# Designing a minibinder against N-carbamoyl-L-amino acid hydrolase

The target was N-carbamoyl-L-amino acid hydrolase from Gammaproteobacteria.

Target sequence: MVEAINGARRLNCRFTGEAGHAGTVPMLHRKDALAAAAEWMVQVENLTRQRGGNLVATVGTLRCAPGAVNVIPGEVQLTLDIRARRMRR

Starting binder sequence: EPFLKRRLRVTITLRPGGRYSIRIYDLDRGRPLTIEAENPELKTPEEVLEDAARIAAFVLGVDSLEEAKRLAENFTIRAENNEALAEAARRALQ

Predicted starting complex, target first:
């Protein structure tokens, strides 16, 4: 039997990369904070599903900087809410 | 690619007031992830450490602090401005 996590945790998560022009920085040299955050969010969902039981995890907010269409994001701030629900679902 | 296959440097920092942070630095990609938590219900140094260890293990995809220590190329647990937290950090690291 998997023991439930007591209560809820809200985590403030910050990915730091290096902003740059989207048309000029080669892919191999990029430190794209938003791509890193996306990869991590998928990993969190997979880990949560693998743990099973009452564990749930949610990224409910996300901001990227500078937030321009032609700029590689240099920073992403997101929140992760982790809790163990006592109800089955 | 999951963290399990990455060269990682991990630092857990314990702080007063039920606060802690976990910094995960991917040595291959050169960019950090910083996770910060605050839970004032955590009253003792051991509770803060235990919560931080549980969250660190979860986000790294392992089952325990000991597995997290083995996973990371460099693993540090430290405390800020609190001797009781520093003692707990020292015991947990060794």
């Amino acid at each position: 039997m998997v023991e439930a996590i007591n209560g809820a945790r809200r985590l403030n998560c910050r990915f730091t990369g290096e902003a740059g022009h989207a048309g000029t920085v080669p892919m191999l040299h990029r430190k794209d904070a938003l791509a890193a955050a996306a990869e991590w969010m998928v990993q969190v969902e997979n880990l949560t599903r693998q743990r099973g039981g009452n564990l749930v995890a949610t990224v409910g907010t996300l901001r990227c900087a500078p937030g321009a269409v032609n700029v590689i994001p240099g920073e992403v701030q997101l929140t992760l809410d982790i809790r163990a629900r006592r109800m089955r679902r | 690619e999951p963290f399990l296959k990455r060269r990682l440097r991990v630092t857990i920092t314990l702080r007063p007031g039920g606060r802690y942070s976990i910094r995960i630095y991917d040595l291959d990609r050169g960019r950090p992830l910083t996770i910060e938590a605050e839970n004032p219900e955590l009253k003792t140094p051991e509770e803060v450490l235990e919560d931080a260890a549980r969250i660190a293990a979860f986000v790294l995809g392992v089952d325990s602090l000991e597995e997290a220590k083995r996973l990371a190329e460099n693993f540090t647990i430290r405390a800020e401005n609190n001797e009781a937290l520093a003692e707990a950090a020292r015991r947990a690291l060794q």

Nothing here was measured: every structure and every effect on binding was a computed prediction.

## The surface around target Trp40

Round 1 changed leucine 33 to tyrosine in the binder's third strand, where the leucine lay against target Phe15 and Trp40. Predicted affinity decreased, and the starting sequence remained the best design so far. Tyrosine kept both neighbours and hydrogen-bonded to Trp40, but among other shifts, binder Phe3 lost contact with that tryptophan. The larger, more polar ring probably fitted this hydrophobic site less comfortably.

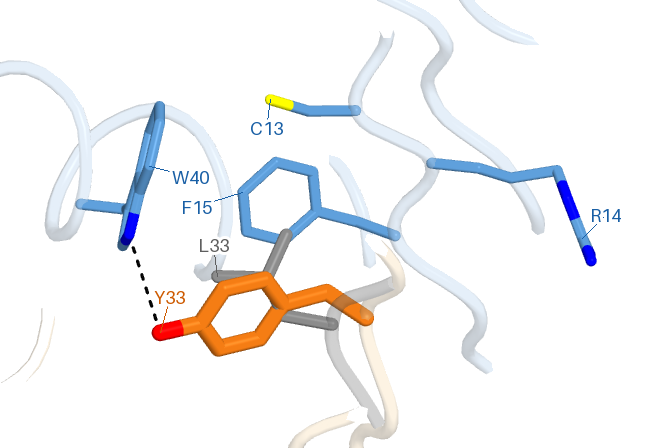
Leucine 33 to tyrosine, with the old side chain in gray, the new one in orange, and target Cys13, Arg14, Phe15 and Trp40 in blue. Each close-up shows one of several predicted models, with close polar atoms joined by dashes; only those that persist from model to model count as bonds in the text.

Round 2 changed valine 59 to tyrosine in the binder's first helix. The valine touched target Trp40, and its backbone hydrogen-bonded to target Gln43. The predicted effect was strongly negative. Both interactions survived, although binder Phe3 again came away from Trp40. The contacts hardly explained so large a penalty, but the site may have lacked room for an aromatic ring.

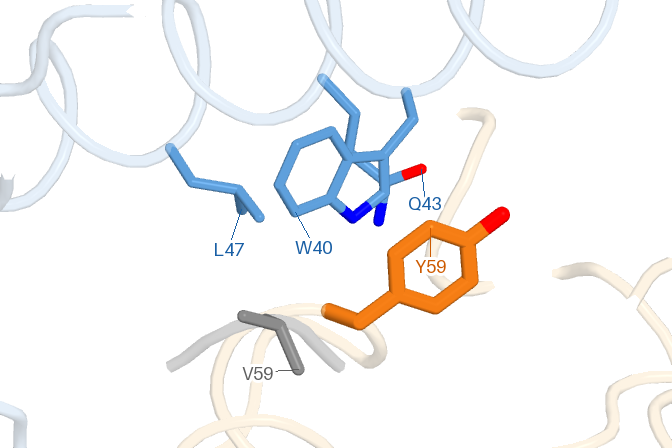
Valine 59 to tyrosine, beside target Trp40, Gln43 and Leu47.

In round 3, the change was isoleucine 35 to leucine, at a binder strand position resting on target Leu11 and Cys13. The variant was inferior by the score. Leucine kept Cys13 but traded Leu11 for Trp40, and the hydrogen bond from binder Val59 to target Gln43 disappeared. Since these side chains are isomers, shape was the likely cause: isoleucine branches next to the backbone, which generally suits a strand.

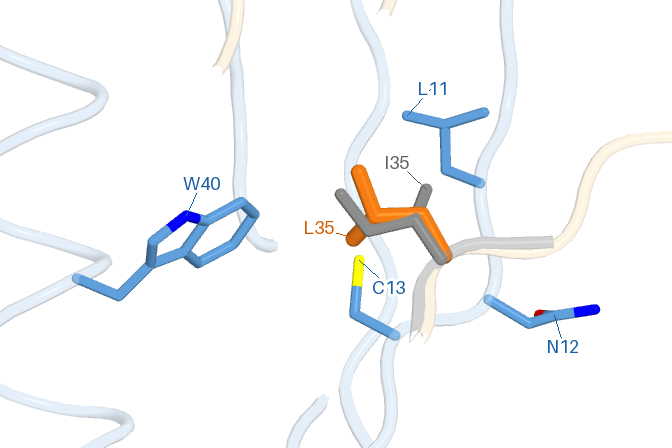
Isoleucine 35 to leucine, with target Leu11, Asn12, Cys13 and Trp40.

## The patch around target Leu47

Round 4 changed glutamate 1 to methionine at the binder's amino terminus, where the glutamate only grazed target Gln43. Predicted affinity was essentially unchanged, and the change was not kept. Methionine reached target Leu47, while hydrogen bonds were gained and lost elsewhere. A hydrophobic contact made from a presumably mobile chain end may have been worth little.

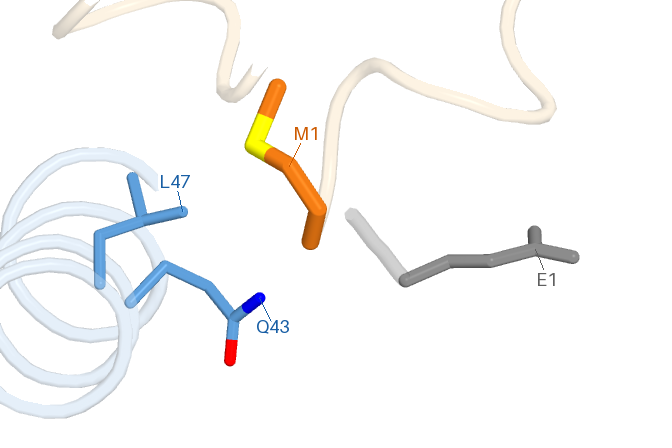
Glutamate 1 to methionine near target Gln43 and Leu47, with the old binder laid onto the new pose.

Binder Phe58 extended from the first helix to target Val44, Leu47 and Ile82. When round 5 changed phenylalanine 58 to isoleucine, predicted affinity decreased. Isoleucine lost those partners and touched target Ile5 instead. It was still hydrophobic, but apparently too short to cover the patch that the ring had spanned.

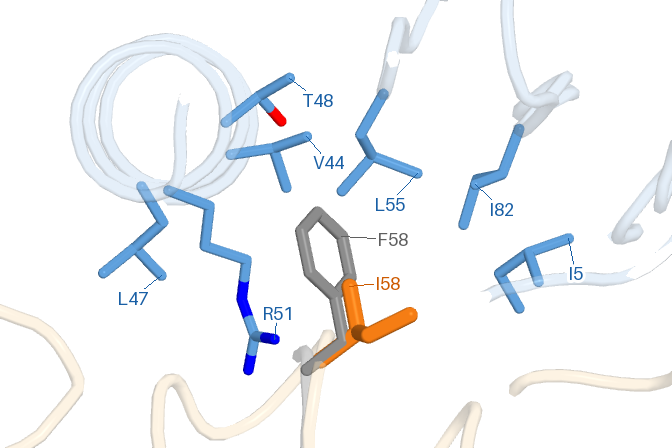
Phenylalanine 58 to isoleucine, among target residues including Ile5, Val44, Leu47 and Ile82.

Round 6 changed phenylalanine 58 to glutamate, replacing the same ring against target Val44, Leu47 and Ile82. This design was far inferior by the score. Glutamate left the patch and formed a salt bridge with target Arg51, and binder Glu36 gained one with target Arg14. Those charge pairs seemed a poor exchange for buried hydrophobic surface, perhaps because charged groups must give up favorable contacts with water to pair.

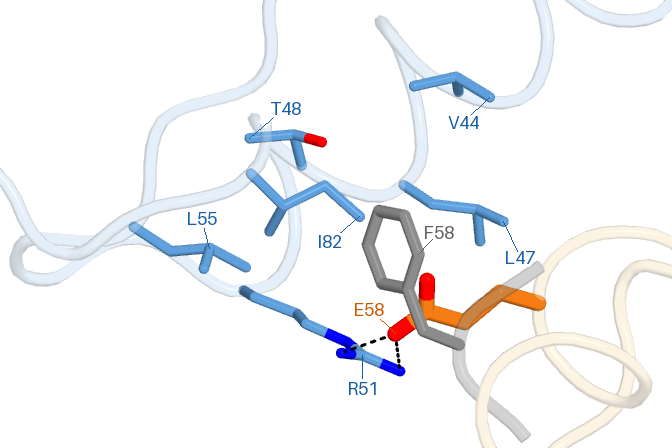
Phenylalanine 58 to glutamate, among target residues including Val44, Leu47, Arg51 and Ile82.

## The paired strands

Round 7 changed leucine 33 to phenylalanine, at the binder position facing target Phe15 and Trp40. The predicted effect was negative. The ring retained both partners and added target Cys13, but binder Val59 lost its hydrogen bond to target Gln43. Because phenylalanine lacks tyrosine's hydroxyl, the result suggested that ring bulk or shape, and not polarity alone, had mattered in round 1.

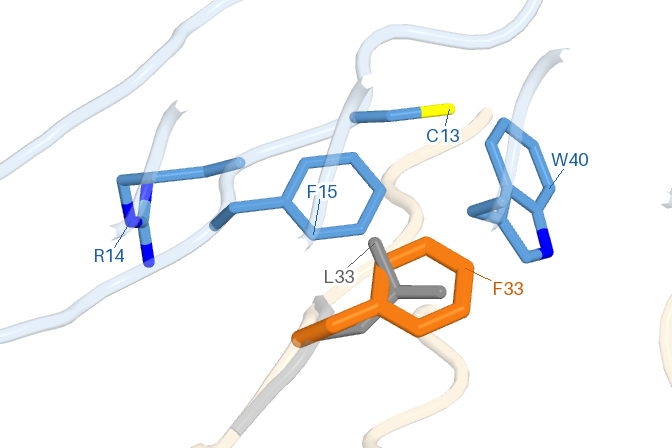
Leucine 33 to phenylalanine, with target Cys13, Arg14, Phe15 and Trp40.

Round 8 changed leucine 33 to valine, shortening the binder side chain that touched target Phe15 and Trp40. Predicted affinity decreased sharply. Valine still met Phe15 but no longer reached Trp40. The aromatic replacements had kept both contacts and cost less, so falling short of the tryptophan appeared more damaging than excess bulk.

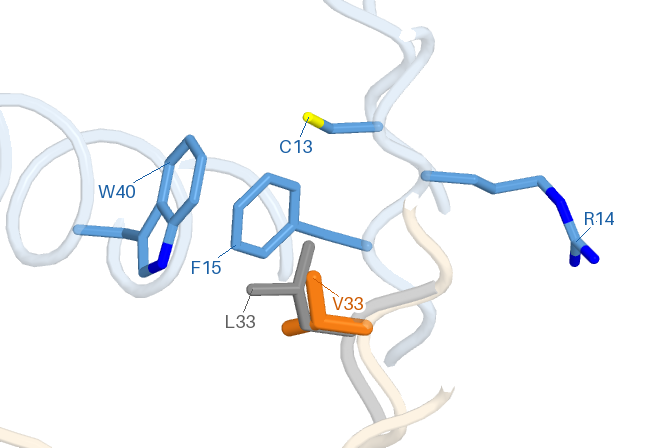
Leucine 33 to valine, with target Cys13, Arg14, Phe15 and Trp40.

Binder Thr34 paired with target Arg14 through a hydrogen bond between their backbones. Round 9 changed threonine 34 to tryptophan, and the result was inferior by the score. The backbone bond persisted and the indole lay against Arg14, while the bond from binder Val59 to target Gln43 was lost. The added contact may not have repaid the loss of threonine's preference for strands.

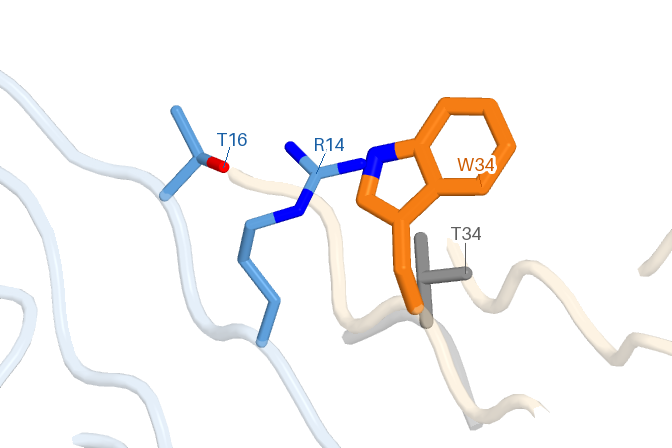
Threonine 34 to tryptophan, opposite target Arg14 and Thr16.

## Around target Arg51, Phe15 and Lys31

Round 10 changed valine 62 to leucine in the loop after the binder's first helix, where the valine backbone hydrogen-bonded to target Arg51. The change had a negative predicted effect. Leucine only brushed Arg51, without the hydrogen bond, and nearby binder Val59 lost its bond to target Gln43. The longer side chain may have shifted the end of the helix.

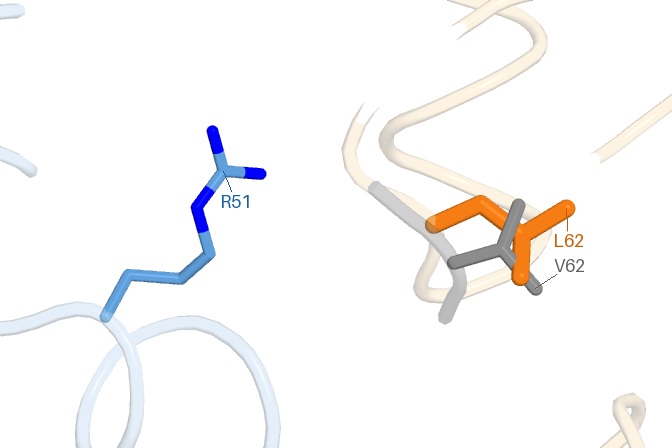
Valine 62 to leucine, beside target Arg51.

In round 11, the change was valine 62 to isoleucine, at the same binder backbone link to target Arg51. Predicted affinity decreased. This time the link held, but binder Asp51 fitted less closely against target Arg9, and binder Val59 again lost its bond to target Gln43. Both larger replacements had thus disturbed contacts elsewhere, suggesting that the loop accommodated valine's size better.

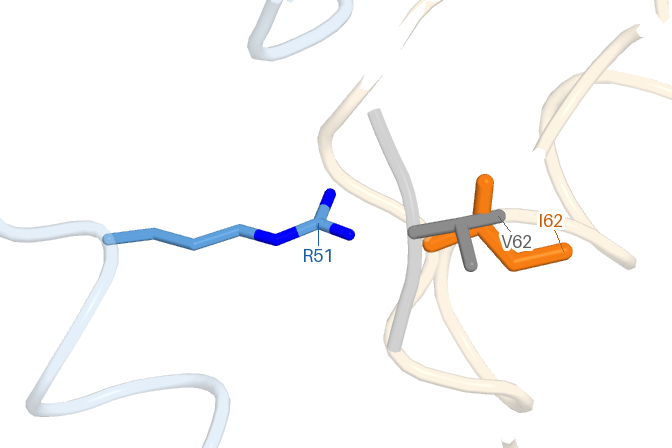
Valine 62 to isoleucine, beside target Arg51.

Round 12 changed leucine 33 to asparagine, where the binder's strand met target Phe15 and Trp40. The predicted effect was large and negative. Asparagine retained only Phe15. Binder Ile35 picked up contact with Trp40, but binder Phe3 lost it. Like valine, asparagine failed to engage the tryptophan, and its polar amide was probably ill suited to these aromatic surroundings.

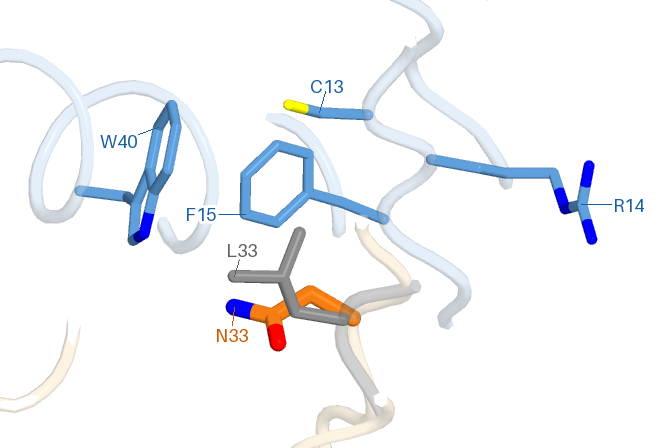
Leucine 33 to asparagine, with target Cys13, Arg14, Phe15 and Trp40.

Round 13 changed glycine 30 to arginine in the loop before the binder's third strand, where glycine made only glancing contact with target Lys31. By the score, the variant was inferior to the starting sequence, which was still the best design so far. Arginine placed a positive charge close to that of the lysine. Repulsion was a likely cause, and losing glycine's backbone freedom may have contributed.

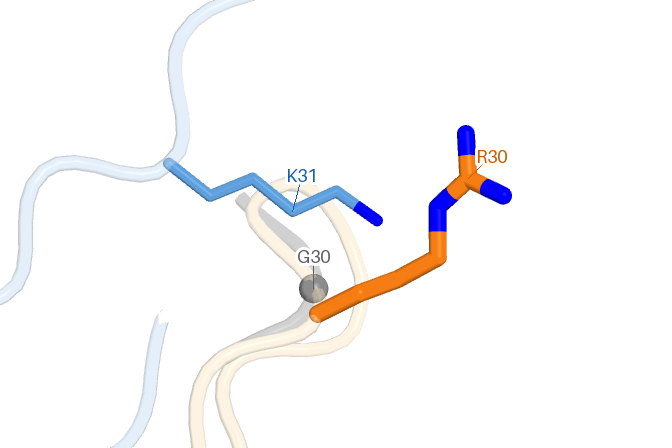
Glycine 30 to arginine, near target Lys31.

## The target's amino terminus and adjoining strand

Round 14 changed alanine 57 to valine in the binder's first helix, where alanine had only marginal contact with target Arg51. Predicted affinity increased, and this became the best design so far, with Val57 carried forward. Valine settled against target Val2, and binder Arg31 gained contact with target Lys31. The modest enlargement probably helped by burying hydrophobic surface without displacing established contacts.

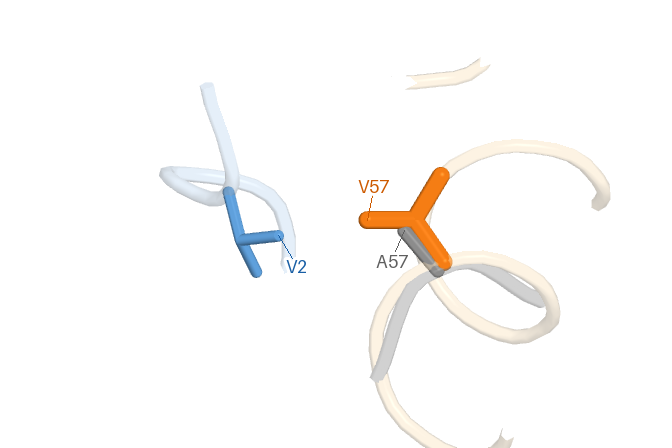
Alanine 57 to valine, with target Val2.

Round 15 changed glutamate 36 to proline in the binder's third strand, where the glutamate backbone hydrogen-bonded to that of target Asn12. The predicted effect was neutral, so glutamate stayed. Proline, which has no backbone amide hydrogen, lost the bond and scarcely met Asn12. Elsewhere, binder Tyr20 gained a hydrogen bond to target Arg9, while binder Asp51 and Phe58 lost some packing. These gains and losses may have cancelled.

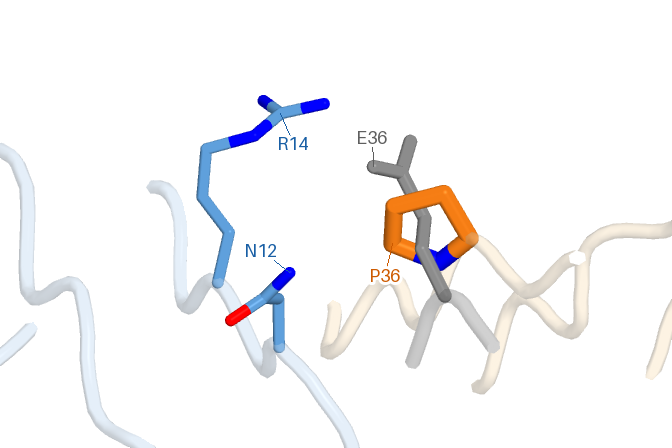
Glutamate 36 to proline, opposite target Asn12 and Arg14.

In round 16, the binder residue paired with target Asn12 was changed from glutamate 36 to alanine. The variant was inferior by the score and was dropped. Its backbone hydrogen bond remained and nothing else shifted, so the contacts did not explain the result. Loss of charge alone was an unconvincing reason, since the equally uncharged proline had been tolerated.

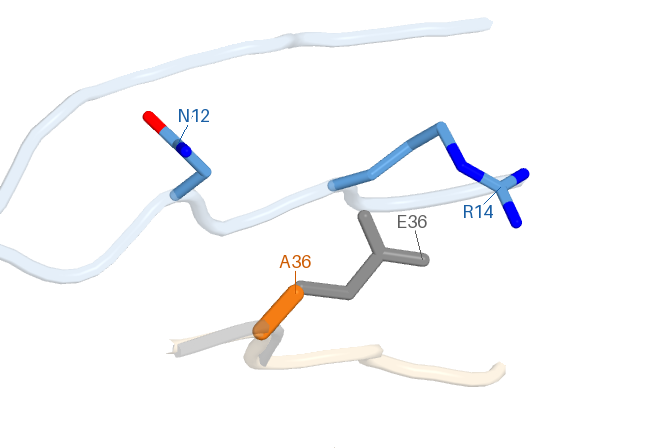
Glutamate 36 to alanine, opposite target Asn12 and Arg14.

## The binder's loops and first helix

Round 17 changed arginine 31 to valine in the binder loop leading into the third strand. The arginine lay along target Lys31, Asp32 and Ala36. The predicted effect was positive, and Val31 joined Val57 in the best design so far. Valine gave up Asp32, kept Lys31 and Ala36, and added target Phe15 and Gly17. Binder Arg29 also came against target Ala36, and binder Arg54 formed a salt bridge with target Glu3. A compact hydrophobic group probably fitted this spot better, and removing a positive charge beside the target lysine may have helped.

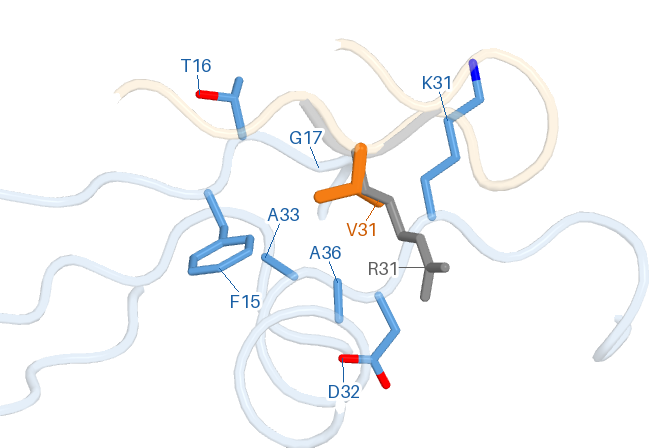
Arginine 31 to valine, among target residues including Phe15, Gly17, Lys31, Asp32 and Ala36.

Round 18 changed isoleucine 55 to valine in the binder's first helix, where the isoleucine now rested against target Ile5. Predicted affinity stayed about level, and isoleucine was retained. Valine lost that contact and only skimmed target Arg9 and Leu11. The extra carbon apparently contributed little, perhaps because binder Arg54 and Phe58 also covered Ile5.

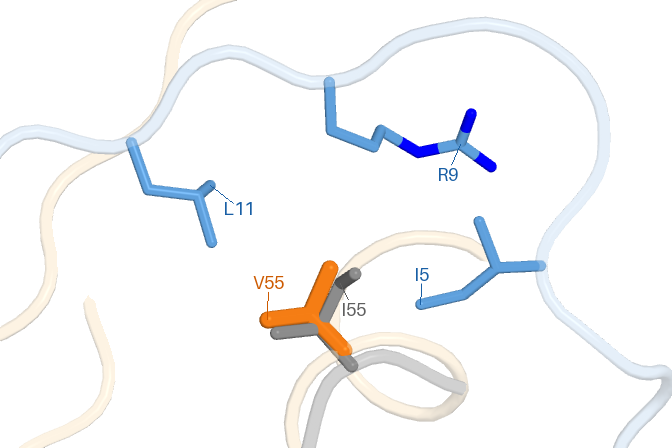
Isoleucine 55 to valine, with target Ile5, Arg9 and Leu11.

Round 19 changed leucine 42 to alanine, at a binder loop position with no persistent contact with the target. The two designs were comparable by the score, and the change was not adopted. Alanine likewise stayed clear of the target. Binder contacts with target Arg9 were reshuffled and the salt bridge to target Glu3 was lost, seemingly at little net cost.

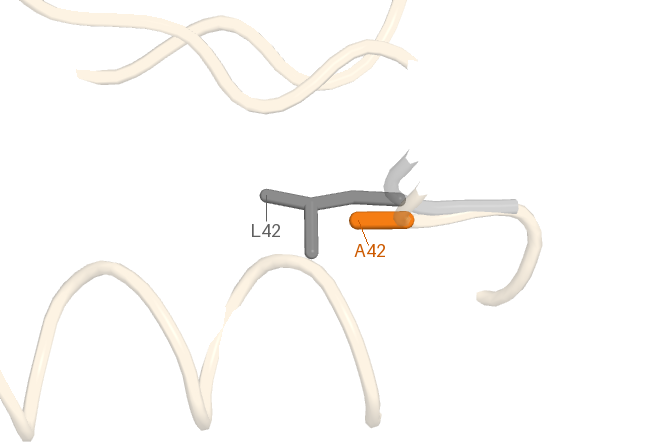
Leucine 42 to alanine, with no target residue close enough to be drawn.

## The interface as a whole

The best design overall came from round 17 and carried alanine 57 to valine and arginine 31 to valine. It was far superior to the starting design by the score, and its interface was predicted with confidence.

Final binder sequence: EPFLKRRLRVTITLRPGGRYSIRIYDLDRGVPLTIEAENPELKTPEEVLEDAARIAVFVLGVDSLEEAKRLAENFTIRAENNEALAEAARRALQ

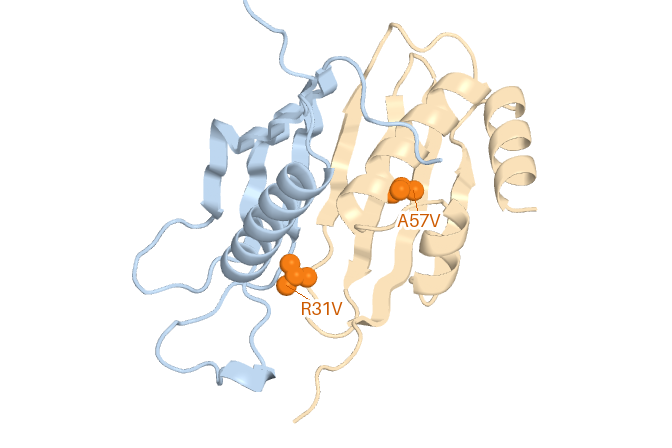
The whole final complex, with the target in pale blue, the binder in pale orange, and the side chains that differ from the start as orange spheres.

The predictions favored a binder that paired with the target's strand and covered the hydrophobic surface beside it. The backbones of binder Pro32, Thr34 and Glu36 bonded to target Thr16, Arg14 and Asn12, respectively, although proline at 36 gave up its bond without a net penalty. Binder position 33 favored leucine, which reached both target Phe15 and Trp40 without aromatic bulk, and position 35 favored isoleucine against target Leu11 and Cys13.

On the binder's helix, the predictions favored a large hydrophobic ring at 58 for the patch around target Leu47 and Ile82, and a compact valine at 59 against target Trp40. Valine also suited binder position 57, beside target Val2, and position 31, beside target Phe15 and Ala36. Salt bridges from binder Arg6 and Arg29 to target Glu39, and from binder Asp51 to target Arg9, accompanied this core, but those residues were never varied.

The changes most costly to predicted affinity were a short or small polar side chain at binder position 33, glutamate at 58 and tyrosine at 59. The predictions also argued against tryptophan at 34, alanine at 36, enlarging Val62, and adding positive charge beside target Lys31. Overall, they favored hydrophobic side chains sized to their sites over new polar contacts gained at the expense of that fit.